Engineer: The target is a bacterial DUF4440 domain-containing protein: MKELENYILSVNTCDEALIREVWSAQDICSMIFPKGEIEGLQAIIDSFYHGAMAQYEKRKLQQDAVKIQEFGDITIVRFYWTLYAIMRDSGEHIINKGRETQVYRSFPTGKKLIHVHYSRLP

The starting binder is a nanobody: QVQLQESGGGLVQPGGSLRLSCAASGFTVSSYQMSWVRQAPGEGREWVSSIFPRGGSTYYADSVKGRFTIARDNVKNTLYLLMDSLKSDDTAVYYCARFESGTPSYSWGQGTQVTVSS

Where do they meet?

Analyst: The site includes the target's helical residues D46, S47, H50, G51, A52, A54 and Q55, strand residues F33 and I38, and loop residues K35, R88 and D89. Numbering is sequential along each chain, without an antibody scheme. All structures and binding effects here are computed predictions, not laboratory measurements. Each step mutates the best binder so far, called the reference.

Engineer: The first step pairs Q33T in CDR1 with Y59S in CDR2. Q33 hydrogen-bonds to the backbone of target H50 and G51, and Y59 rests against target R88. Is the variant predicted to bind worse?

Analyst: Yes, far worse, with no reliable pose. The shorter side chains may fall short of their partners, but neither mutation can be blamed alone.

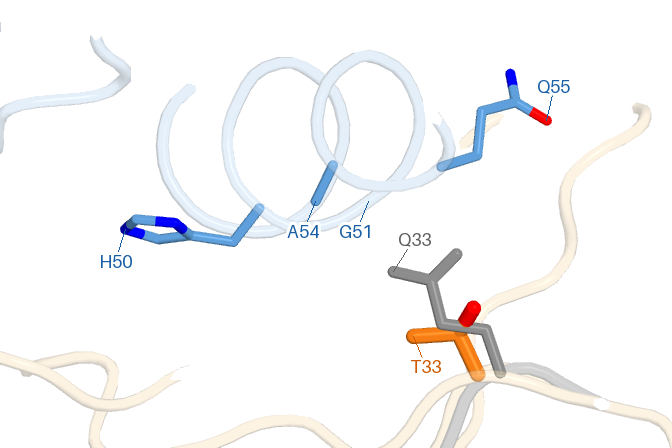
Q33T near target H50, G51, A54 and Q55, with the old side chain gray, the new one orange and target residues blue. Only one of the repeated predictions is pictured each time, with dashes for its possible hydrogen bonds; a bond that most other predictions lack is treated as absent in the text.

Engineer: R54 in CDR2 only grazes target D89. Does predicted binding survive R54N intact?

Analyst: No, it weakens sharply, and the binder has no convincing placement. Losing a positive charge near D89 may matter, though so faint a contact hardly explains the drop.

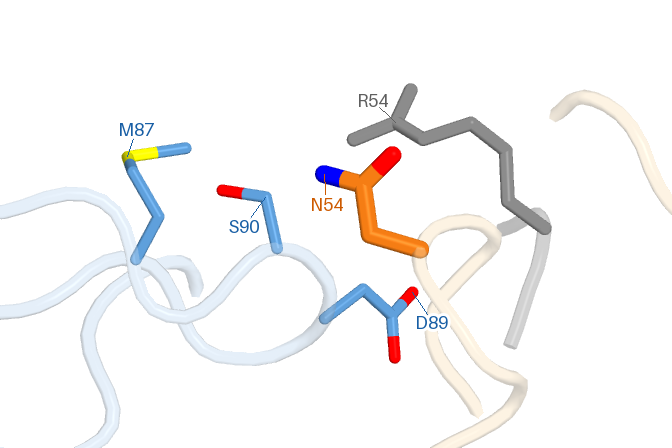
R54N overlaid on the reference pose, near target M87, D89 and S90.

Engineer: G55 in CDR2 has no stable contact, while Y106 in CDR3 lies against target D46, S47 and G51 and hydrogen-bonds to the H50 backbone. Does binding rise after G55D with Y106K?

Analyst: No, it is predicted to fall steeply, leaving no dependable pose. Lysine may be a poor substitute for a ring against the helix, though G55D could also contribute.

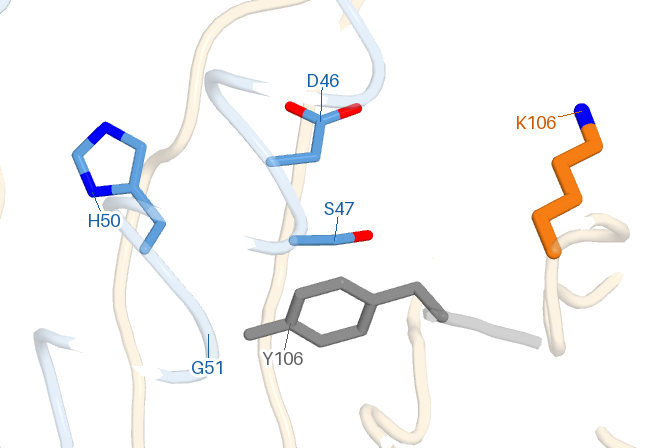
Y106K overlaid on the reference pose, near target D46, S47, H50 and G51.

Engineer: P104 in CDR3 sits against target F33 and I38. Is P104T better, worse or the same for binding?

Analyst: Much worse in the prediction, with no trustworthy pose. A polar hydroxyl probably suits that hydrophobic patch poorly. The starting design remains the reference.

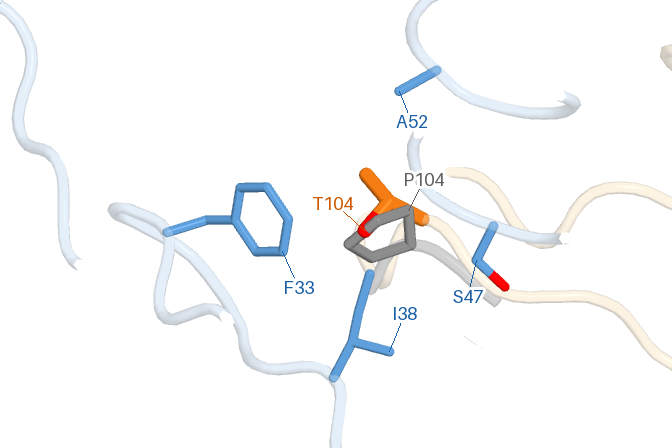
P104T overlaid on the reference pose, near target F33, I38, S47 and A52.

Engineer: In CDR3, S101 has no lasting contact and G102 brushes target K35. Is S101Q with G102E a gain or a loss?

Analyst: Seemingly a gain in predicted binding, and both join the reference. Q101 hydrogen-bonds to target Q55, while E102 still only brushes K35. Glutamine's reach or glutamate's complementary charge could be responsible.

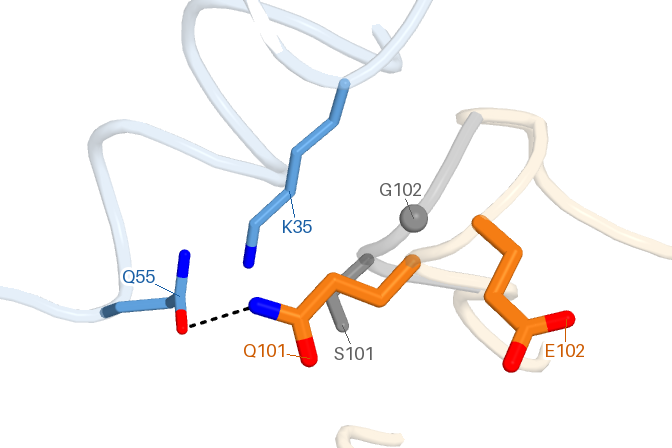
G102E and S101Q with target K35 and Q55.

Engineer: T103 in CDR3 skims target G36 and E37. Would swapping the reference for the T103M variant improve our binder?

Analyst: No, it is predicted to be a lateral change, so T103 stays. Methionine also reaches target F33 and K35, but all its contacts are light, perhaps too light to matter.

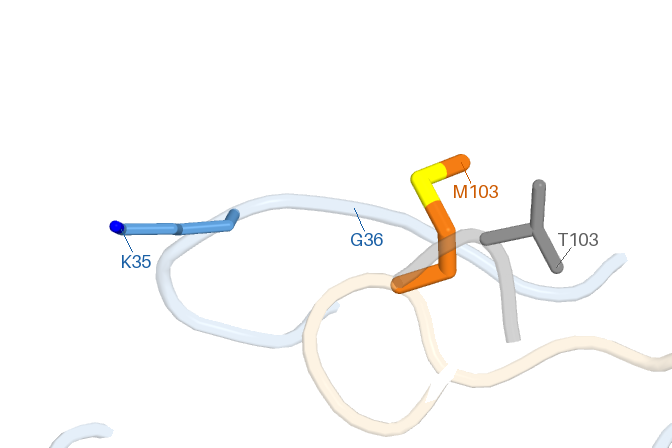
T103M with target K35 and G36.

Engineer: In this reference, binder R54 forms a salt bridge with target D89. Is the R54W variant worse at binding?

Analyst: Yes, it is predicted to be worse and is dropped. Tryptophan finds no stable contact, and binder framework R45 loses its packing against target Q42 and its salt bridge to D46. Both replacements of R54 remove the charge, suggesting that it matters beside the acidic D89.

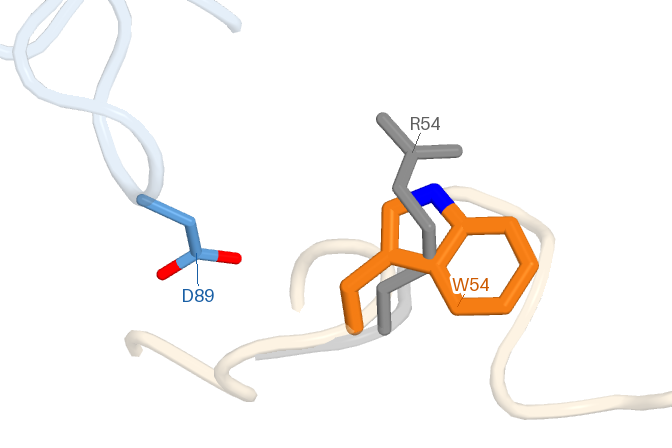
R54W with target D89.

Engineer: F99 in CDR3 covers target S47, G51 and A52. Does binding survive F99K intact?

Analyst: No, modelled binding weakens greatly, and no clear pose emerges. Those small residues probably offer a surface that suits a flat ring, with nothing among them to offset lysine's charge.

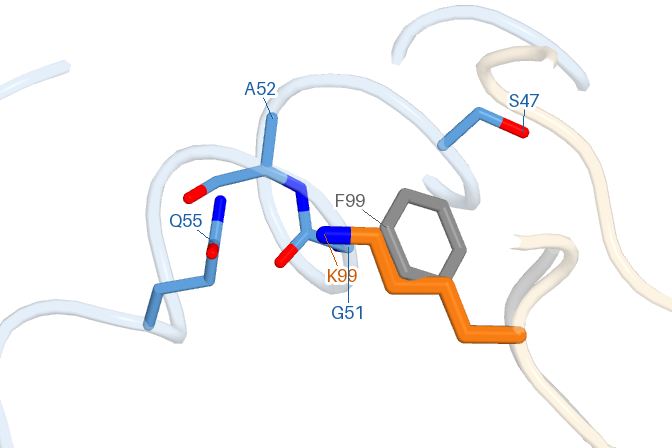
F99K overlaid on the reference pose, near target S47, G51, A52 and Q55.

Engineer: F52 in CDR2 contacts target A54, Q55 and R88. Binder Y106 lies along target D46, H50 and G51, still bonding to the H50 backbone. Does binding rise after F52D with Y106N?

Analyst: No, computed binding falls heavily, and the placement is uncertain. Trading two aromatic rings for small polar groups probably strips away packing, though their shares cannot be separated.

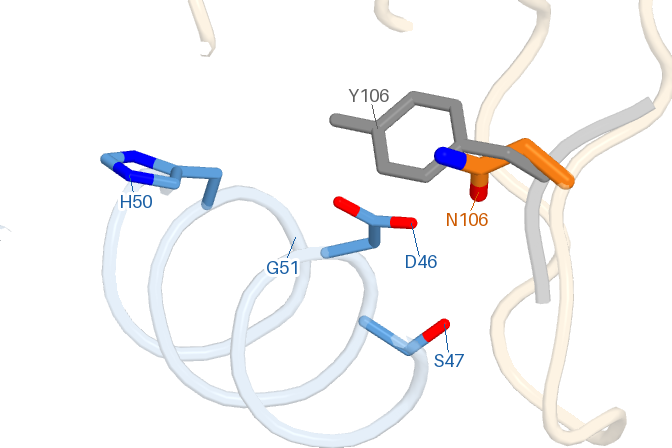
Y106N overlaid on the reference pose, near target D46, S47, H50 and G51.

Engineer: Binder P104 still rests on target F33 and I38. Is P104L better, worse or the same?

Analyst: Better, by prediction, and it is carried forward. Leucine keeps both contacts, adds target A52, and hydrogen-bonds through its backbone to target S47. Given the threonine result, the patch seems to favor a larger hydrophobic side chain.

Elsewhere, binder Y106 moves its hydrogen bond from the backbone of target H50 to that of D46. The gain comes even though binder D62 approaches the like-charged target D15, and binder R45 loses the same contacts as with R54W.

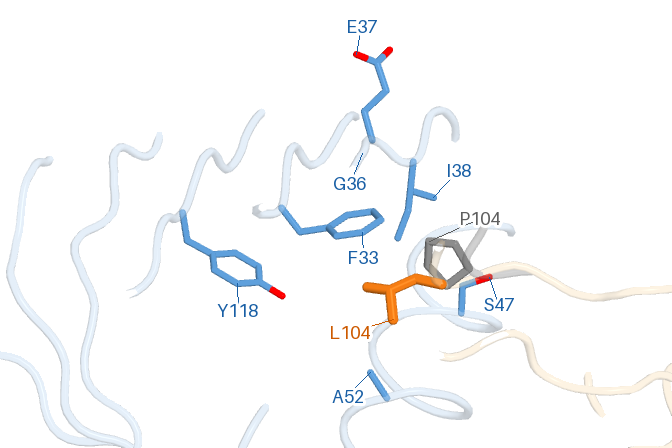
P104L with target F33, G36, E37, I38, S47, A52 and Y118.

Engineer: Binder F52 continues to span target A54, Q55 and R88. Is F52V a gain or a loss?

Analyst: Seemingly a large loss in modelled binding. Valine retains only R88, and binder R45 loses its backbone hydrogen bond to target Q42. Hydrophobic character without the ring's reach appears insufficient.

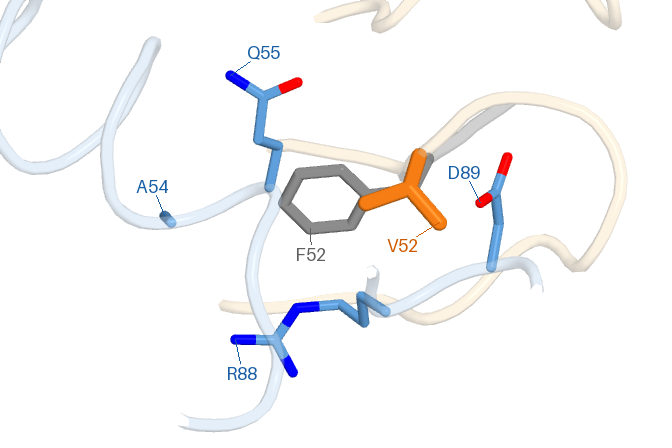
F52V with target A54, Q55, R88 and D89.

Engineer: Binder Y59 now hydrogen-bonds to target H50 and leans on A54. Would adopting Y59F improve the reference?

Analyst: No, it is a predicted setback. The ring still meets A54, but the hydrogen bond is gone. Since only the hydroxyl is removed, that bond probably contributes.

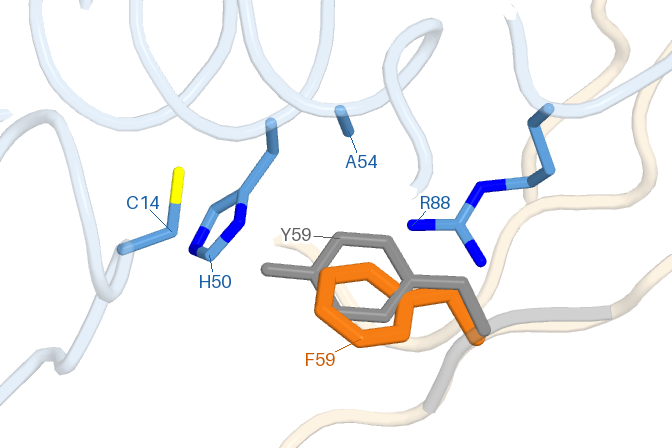
Y59F with target C14, H50, A54 and R88.

Engineer: Binder Q101 now just grazes target Q55, while binder Y106 contacts target D46 and S47 and bonds to the D46 backbone. Is Q101D with Y106T worse at binding?

Analyst: Yes, far worse in the prediction. D101 hydrogen-bonds to target Q55 and T106 to target S47. Binder R45 regains its lost contacts, binder W108 meets target D46, and binder D62 is no longer close to target D15. However, the tyrosine's contacts disappear, as does binder L104's bond to S47. Those losses may outweigh the gains, though neither mutation is isolated.

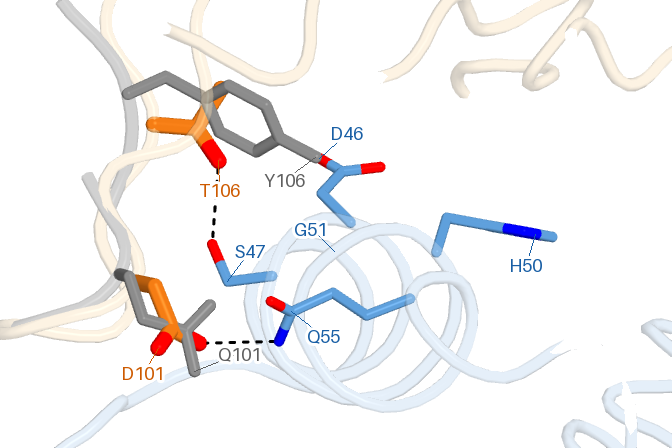
Y106T and Q101D with target D46, S47, H50, G51 and Q55.

Engineer: S57 in CDR2 lightly touches target R88, and binder T103 now skims target F33. Does binding survive S57D with T103M intact?

Analyst: Yes, and it is predicted to improve, so both enter the reference. D57 forms a salt bridge with R88, M103 settles against target K35, and binder Q101 recovers its hydrogen bond to target Q55. T103M alone makes little difference in the earlier step, which hints at the salt bridge, but that background lacks L104, so the credit stays uncertain.

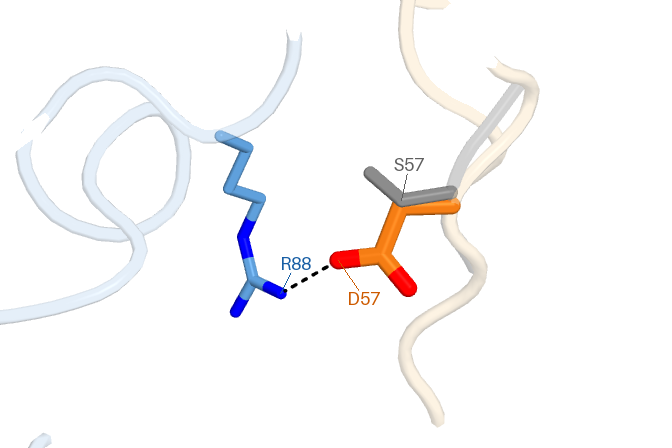
S57D with target R88.

Engineer: Binder F99 still covers target S47, G51 and A52, and binder E102 now lies against target K35 in a salt bridge. Does binding rise after F99L with E102D?

Analyst: No, it is expected to fall sharply, and there is no credible pose. Leucine lacks the flat ring and aspartate has less reach, so either could be responsible.

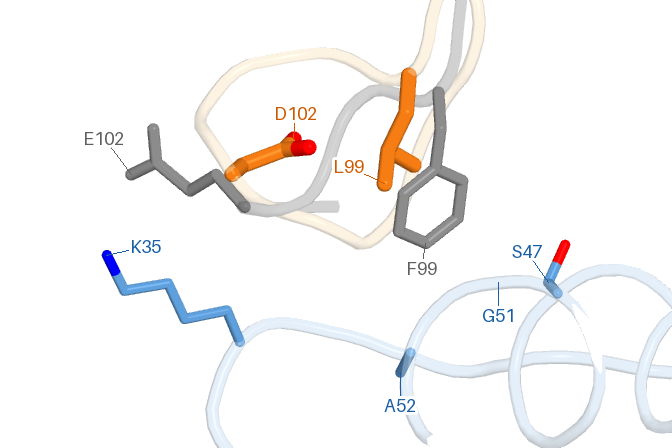
F99L and E102D overlaid on the reference pose, near target K35, S47, G51 and A52.

Engineer: F99I alone replaces that same ring over target S47, G51 and A52. Is it better, worse or the same?

Analyst: Far worse for predicted binding, again without a reliable placement. Taken with the lysine and leucine variants, this suggests that the surface needs the ring's shape as well as its hydrophobicity.

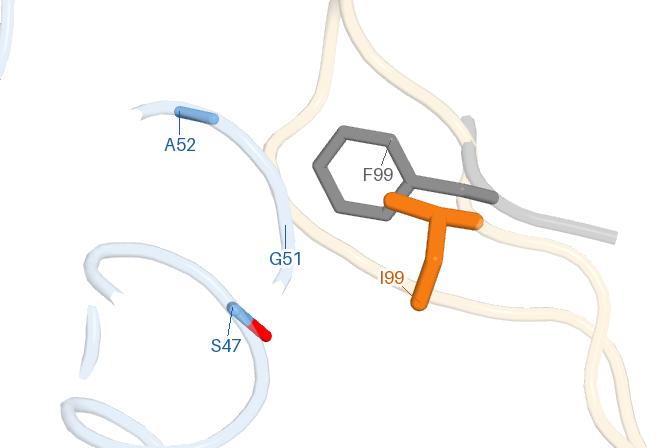
F99I with target S47, G51 and A52.

Engineer: Which design comes out best overall?

Analyst: The one carrying S57D, S101Q, G102E, T103M and P104L. It is predicted to bind far better than the start, with moderate confidence in its interface. Its sequence is: QVQLQESGGGLVQPGGSLRLSCAASGFTVSSYQMSWVRQAPGEGREWVSSIFPRGGDTYYADSVKGRFTIARDNVKNTLYLLMDSLKSDDTAVYYCARFEQEMLSYSWGQGTQVTVSS

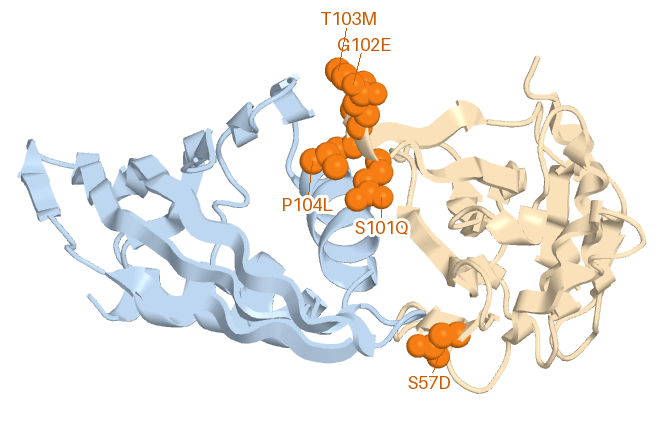
The whole final complex, with the target pale blue, the binder pale orange and side chains that differ from the start as orange spheres.

Engineer: What does this target want from a binder?

Analyst: The predictions favor aromatic rings along the target's helical surface: binder F99 over target S47, G51 and A52, binder F52 across target A54, Q55 and neighboring R88, and binder Y59 with its hydroxyl on target H50. They also favor a sizeable hydrophobic side chain, binder L104, against target F33 and I38. Binder Y106 and Q33, which hydrogen-bond to the helix backbone, look worth keeping, although the evidence comes only from paired mutations.

Around that core, the favored design offers complementary charges, with binder D57 facing target R88, binder E102 facing target K35, and binder R54 retained near target D89. Binder Q101 bonds to target Q55 and binder M103 rests against target K35, though the individual value of these peripheral additions is unresolved. The predictions disfavor replacing the rings with smaller or charged groups, removing the binder's Y59 hydroxyl or R54 charge, and putting a small polar side chain at binder position 104.